# Reading the interface between a minibinder and a plant rhodanese domain

Target, a rhodanese domain-containing protein from a flowering plant: MEQPTAQQPQYSTPSAPYKVSQNSSETEVSTVDVLAAKDLVVGLGSHYLDVRTTEEFEKGHADVEKAANIPYMFATPEGRVKNPKFLEQVSSLYRKEDHIVVGCQSGVRSLHAATDLLGAGFKDVKNMGGGYLAWVENGLATRKPEAATDEVAAEP

Starting binder, with 63 residues and two helices: QILRKLSRIIRILEELWDIYYERGDPKGARIVEILIDRLSPLFDAVREAERRARREAEEEEAR

The target site includes a strand-and-loop stretch from Met73 to Lys82, a segment from Gln105 to His112, and a helix bearing Leu133, Ala134, Val136 and Glu137. All structures and outcomes here come from computation, not from measurement. Below, residues belong to the binder unless marked as the target's.

## Around target Arg80, Arg109 and His112

Variant 1 changes glutamate 14 to glutamine, arginine 30 to asparagine and glutamate 59 to isoleucine. Which is predicted to bind more tightly, this or the starting design?

Result: The starting design, by far. Its Glu14 forms salt bridges with target Arg80 and Arg109, and Arg30 hydrogen-bonds to the backbone of target Pro77. The variant cannot be placed reliably, perhaps because glutamine lacks the negative charge.

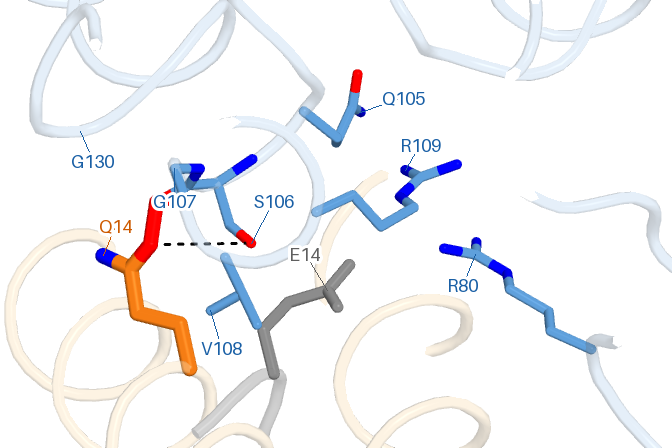
Glutamate 14 to glutamine near target Arg80 and Arg109, with the old side chain gray, the new one orange and target residues blue. Each close-up shows one of several predicted models, with close polar atoms joined by dashes; some don't hold up in repeat predictions, and the text doesn't count them.

Would I regret ordering variant 2, with glutamate 14 to alanine, tyrosine 21 to leucine and glutamate 33 to glutamine?

Result: Probably; predicted binding gets far worse. Originally, Tyr21 rests against target Met73 and Glu33 hydrogen-bonds to the backbone of target Arg80. Alanine cannot form Glu14's salt bridges, but without a trustworthy pose the cause stays uncertain.

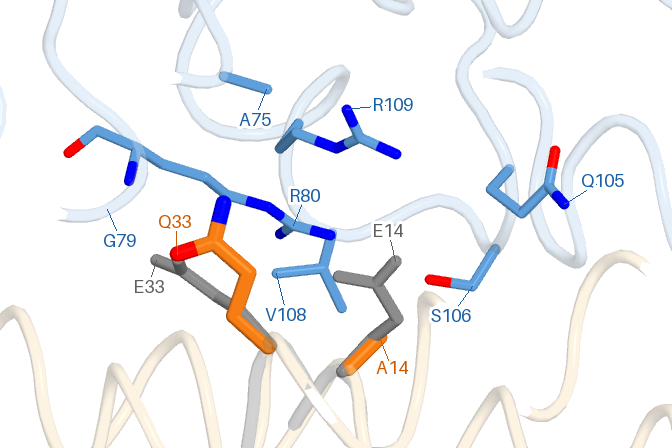
Glutamate 14 to alanine and glutamate 33 to glutamine, overlaid on the earlier pose near target Arg80 and Arg109.

Is variant 3, with aspartate 18 to methionine, serine 40 to asparagine and glutamate 58 to leucine, a poorer binder than the starting design?

Result: No, it is predicted to be about equivalent. Met18 still touches target Val108 and His112 but loses aspartate's hydrogen bond to the histidine, while Asn40 gains one to target Gln105. The pose shifts, and gains and losses may cancel. The starting design stays.

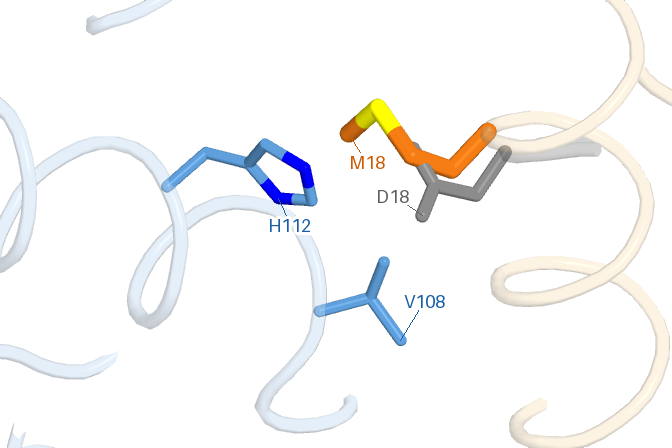
Aspartate 18 to methionine beside target Val108 and His112.

Variant 4 changes serine 7 to arginine, tryptophan 17 to phenylalanine and aspartate 18 to methionine. Is that harmful or helpful to the complex?

Result: Helpful, in the prediction, and this becomes the best design so far. Where Ser7 hydrogen-bonds to target Glu137, the longer, positive Arg7 forms a salt bridge and lies against target Leu133 and Ala134. Phe17 keeps target Met73 and Arg80 but loses Arg109; Met18 touches target His112. As the pose shifts, Tyr21 reaches target Val81 and the Lys82 backbone. No single replacement can be credited.

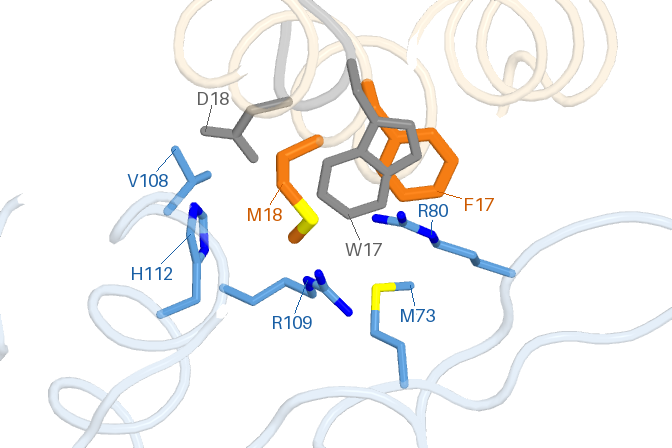
Tryptophan 17 to phenylalanine and aspartate 18 to methionine near target Met73, Arg80 and His112.

## Along the first helix, from target Glu137 to Met73

Is it true that variant 5, with leucine 3 to lysine, arginine 7 to serine and glutamate 14 to valine, would leave binding unaffected?

Result: No, predicted binding drops sharply. No dependable pose emerges. Serine and valine are uncharged, so the salt bridges of both Arg7 and Glu14 are forfeited, a plausible cause.

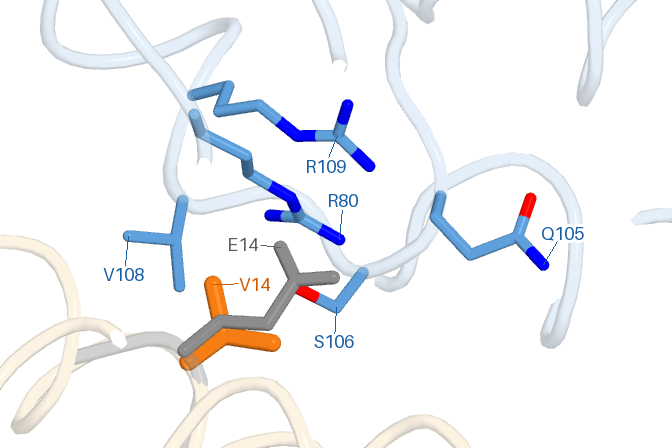
Glutamate 14 to valine, overlaid on the earlier pose near target Arg80 and Arg109.

Compare variant 6, with arginine 4 to tyrosine, arginine 7 to phenylalanine and methionine 18 to threonine, against the best design so far: which binds more tightly?

Result: The best design so far, by a wide predicted margin. Its Arg4 and Arg7 both pair with target Glu137. The variant's placement is uncertain despite retaining Glu14, suggesting that those positive charges, or Met18's packing, also matter.

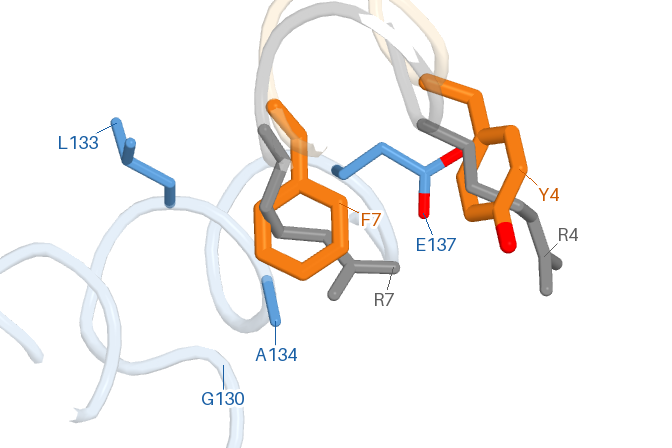
Arginine 4 to tyrosine and arginine 7 to phenylalanine near target Leu133, Ala134 and Glu137.

Would I regret ordering variant 7, with leucine 3 to tyrosine, glutamate 14 to aspartate and phenylalanine 17 to leucine?

Result: Probably; computed binding is much worse. Asp14 keeps the charge but loses the bridges to target Arg80 and Arg109, presumably because it is too short. Leu17 loses target Met73 and only grazes Arg80. Tyr3's new contacts around target Leu133 do not compensate.

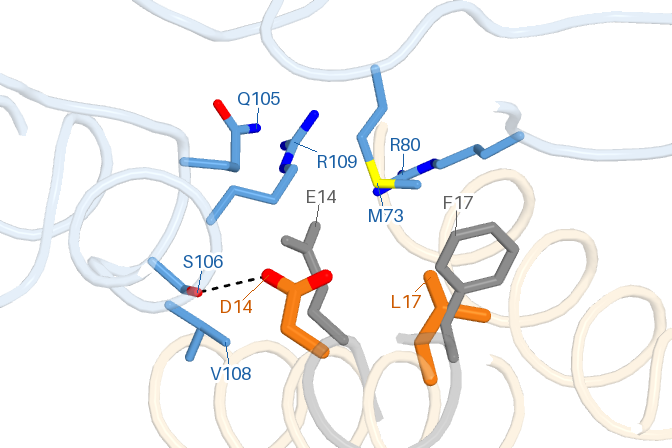
Glutamate 14 to aspartate and phenylalanine 17 to leucine near target Met73, Arg80 and Arg109.

Is variant 8, with arginine 4 to lysine, glutamate 14 to lysine and arginine 55 to phenylalanine, a poorer binder than the best design so far?

Result: Yes, far poorer by prediction. It has no reliable pose. Lys14 puts a positive charge where glutamate pairs with the target's arginines, so repulsion is a likely explanation.

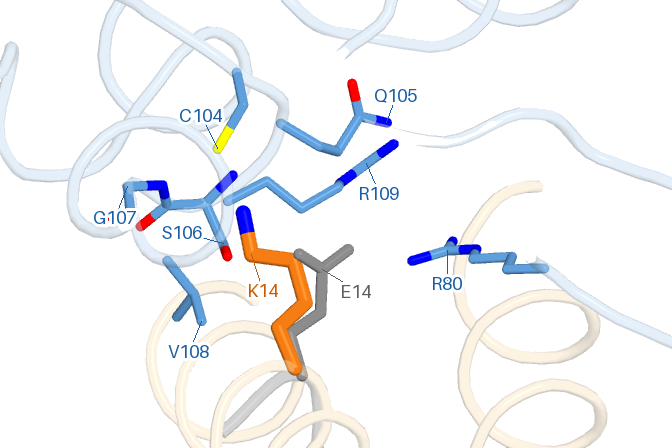
Glutamate 14 to lysine, overlaid on the earlier pose near target Arg80 and Arg109.

Variant 9 combines arginine 4 to lysine, glutamate 14 to lysine and arginine 30 to valine. Is that harmful or helpful?

Result: Very harmful to the modelled complex. Again the binder cannot be placed with confidence. Arg30 only skims the target's Pro77 to Gly79 loop beforehand, so suspicion falls on the shared replacements, especially the charge reversal.

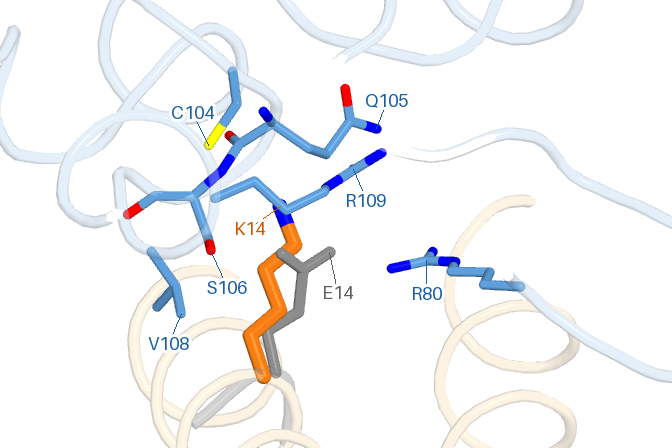
Glutamate 14 to lysine, superimposed on the earlier pose beside target Arg80, Val108 and Arg109.

Is it true that variant 10, with leucine 3 to phenylalanine, phenylalanine 17 to methionine and arginine 55 to lysine, would leave binding unaffected?

Result: No, binding is expected to fall steeply. Met17 keeps target Arg80 but loses Met73, and Glu14 no longer bridges to that arginine. Phe3 settles against target Glu137. Together with variant 7, this suggests that a ring at position 17 supports this patch better than an aliphatic chain.

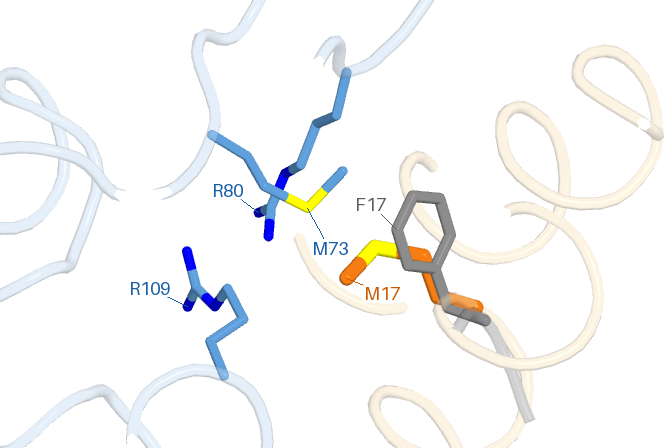
Phenylalanine 17 to methionine beside target Met73, Arg80 and Arg109.

## Around target Lys82, Ser106 and Val108

Variant 11 changes arginine 4 to glutamate, isoleucine 10 to valine and tyrosine 21 to phenylalanine. Which binds more tightly, this or the best design so far?

Result: The best design so far is predicted to. Phe21 preserves the ring's packing but, lacking a hydroxyl, loses the hydrogen bond to the backbone of target Lys82. Glu4 gives up the salt bridge to target Glu137, while Val10 still touches target Leu133. Either polar loss could contribute.

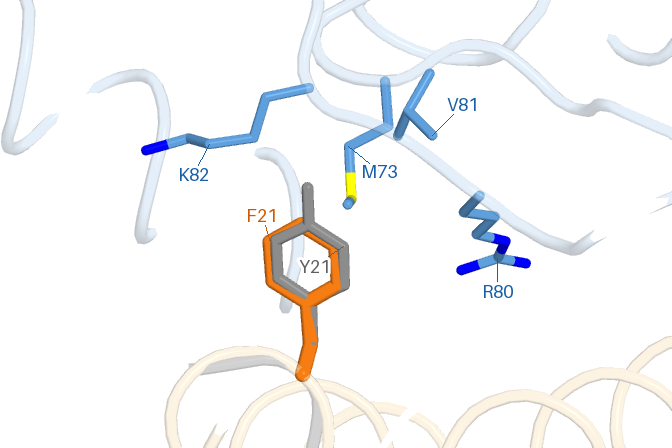
Tyrosine 21 to phenylalanine beside target Met73, Val81 and Lys82.

Would I regret ordering variant 12, with methionine 18 to glutamine, tyrosine 21 to aspartate and arginine 47 to phenylalanine?

Result: Probably; predicted binding is far weaker. Gln18 and Phe47 retain contact with target His112 and Val136, respectively, but the small Asp21 hardly reaches target Met73 and Lys82. Losing the ring seems the likeliest cause, though Glu22's hydrogen bond to target His112 also disappears.

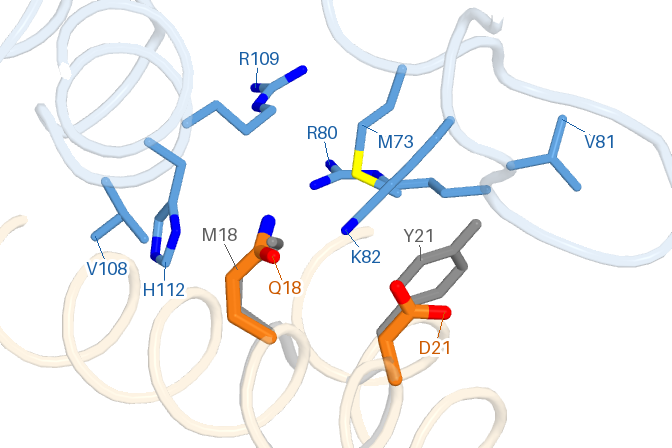
Tyrosine 21 to aspartate and methionine 18 to glutamine near target Met73, Lys82 and His112.

Is variant 13, with arginine 4 to tyrosine, glutamate 14 to threonine and glutamate 15 to lysine, a poorer binder than the best design so far?

Result: Yes, a much poorer one in the model. No credible pose is found. The replacements remove the charges behind Arg4's and Glu14's salt bridges and reverse that of Glu15, which lies against target Val108.

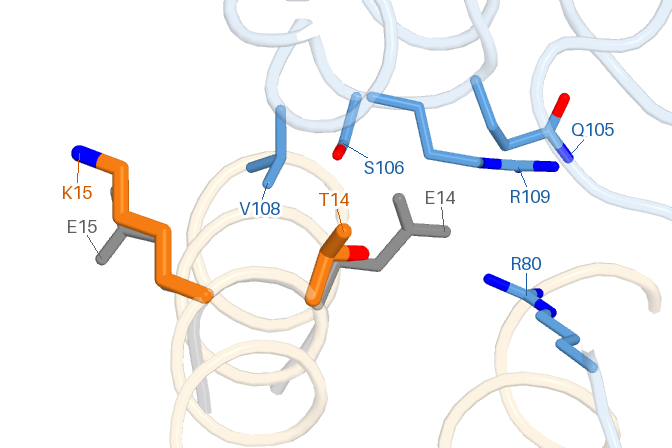
Glutamate 14 to threonine and glutamate 15 to lysine, overlaid on the earlier pose near target Val108 and Arg109.

Variant 14 changes isoleucine 2 to proline, arginine 11 to glutamine and serine 40 to asparagine. Is that harmful or helpful?

Result: Helpful to predicted binding, making this the best design so far. Gln11 keeps arginine's contact with target Ser106 and adds a hydrogen bond to its backbone. Asn40 bonds to target Gln105, while position 2 stays off the interface. Amides seem to suit this polar loop, although Asn40 makes the same bond in variant 3 without a net gain.

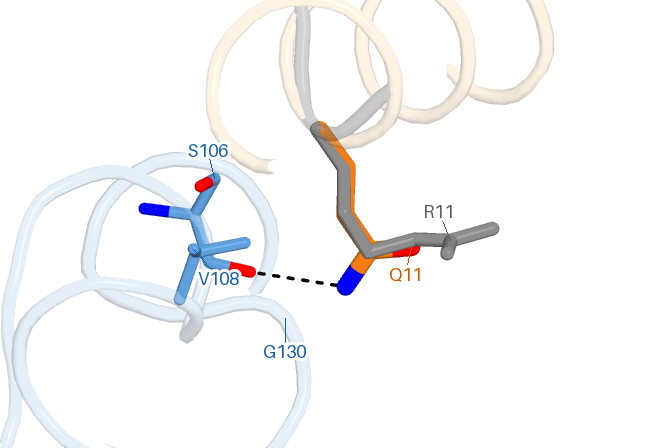
Arginine 11 to glutamine beside target Ser106, Val108 and Gly130.

## The binder's periphery and the contacts with target Val136 and His112

Is it true that variant 15, with tyrosine 20 to phenylalanine, arginine 54 to glutamate and glutamate 56 to tyrosine, would leave binding unaffected?

Result: Yes, predicted binding is essentially unaffected. None of these positions touches the target consistently, before or after. The replacements are not kept.

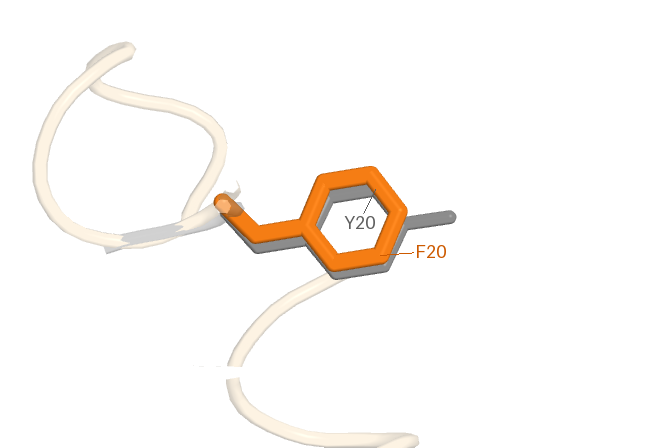
Tyrosine 20 to phenylalanine, with no target residue near enough to draw.

Compare variant 16, with glutamate 14 to isoleucine, arginine 47 to leucine and arginine 55 to isoleucine, against the best design so far: which binds more tightly?

Result: The best design so far, by a large computed margin. Ile14 still meets target Val108, and Leu47 target Val136, but position 14's salt bridges vanish and Phe17 loses target Arg80. A new bridge from Asp37 to that arginine appears to be no substitute.

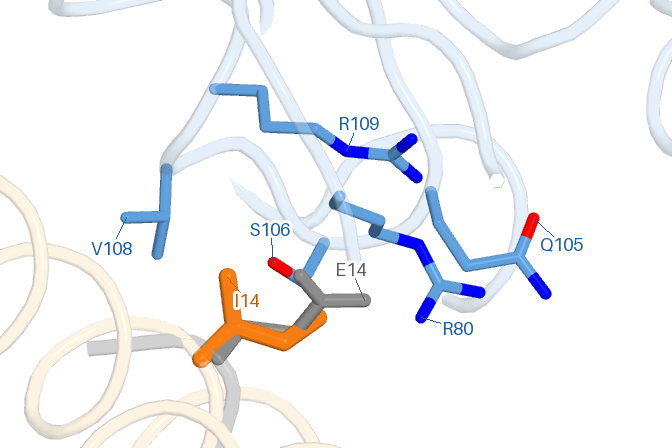
Glutamate 14 to isoleucine beside target Arg80, Val108 and Arg109.

Would I regret ordering variant 17, with methionine 18 to phenylalanine, arginine 47 to asparagine and arginine 51 to glutamine?

Result: Not really; predicted binding is about unchanged, and the variant is not kept. Phe18 extends beyond target His112 to Tyr72, Met73, Val108 and Arg109. However, Tyr21 loses target Val81 and Asn47 only brushes target Val136, possibly offsetting the extra packing.

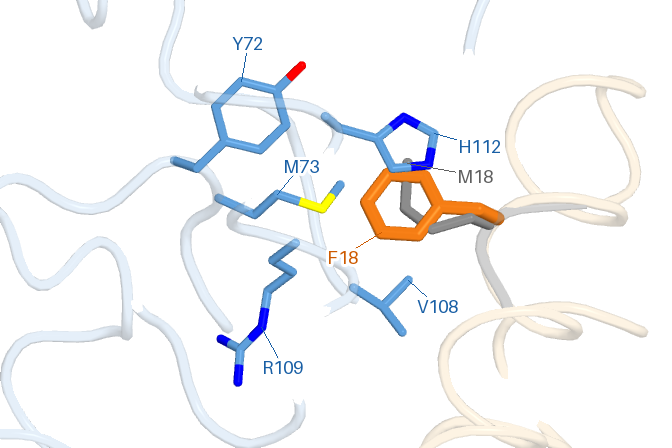
Methionine 18 to phenylalanine near target Tyr72, Met73 and His112, with the old binder overlaid on the new pose.

Is variant 18, with methionine 18 to phenylalanine, glutamate 33 to aspartate and arginine 51 to lysine, a poorer binder than the best design so far?

Result: No, it is modelled as equivalent, and is not adopted. Phe18 again packs broadly while Tyr21 loses target Val81. Asp33 trades glutamate's hydrogen bond with the backbone of target Arg80 for a salt bridge. The contacts do not clearly explain why nothing is gained.

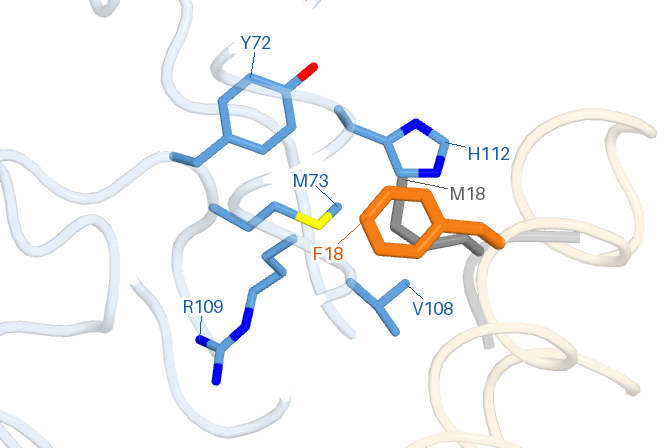
Methionine 18 to phenylalanine beside target Tyr72, Val108 and His112.

## What this target wants

The best design overall is variant 14, predicted to bind far better than the start. It carries Arg7, Phe17 and Met18 from variant 4, plus Pro2, Gln11 and Asn40.

Final sequence: QPLRKLRRIIQILEELFMIYYERGDPKGARIVEILIDRLNPLFDAVREAERRARREAEEEEAR

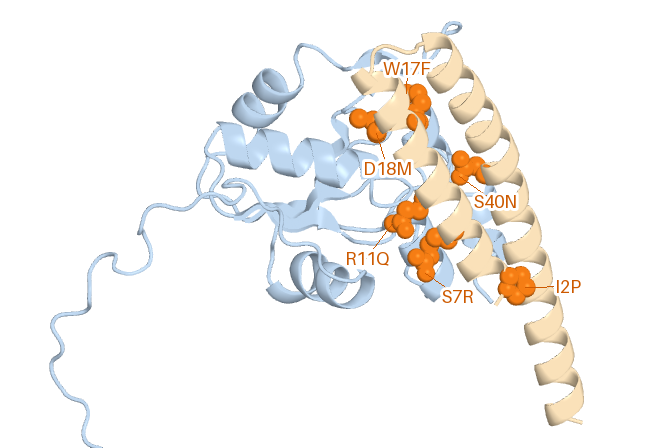
The final complex, with the target pale blue, the binder pale orange and side chains that differ from the start as orange spheres.

Above all, the predictions favor glutamate at position 14, with the charge and reach to bridge target Arg80 and Arg109. Every variant replacing it fares far worse, even with aspartate, although each includes other replacements. They also favor an aromatic ring at 17 against target Met73 and Arg80, and tyrosine at 21, packing on target Met73 and bonding to the Lys82 backbone.

Around this core, the favored design has arginines at 4 and 7 facing target Glu137, amides at 11 and 40 for target Ser106 and Gln105, and hydrophobic Ile10 and Phe43 against target Leu133. Methionine and phenylalanine both appear acceptable at 18, and changes to the binder's tail show no evident benefit. The predictions argue against replacing Glu14, removing the rings at 17 and 21, or stripping positive charge from opposite target Glu137.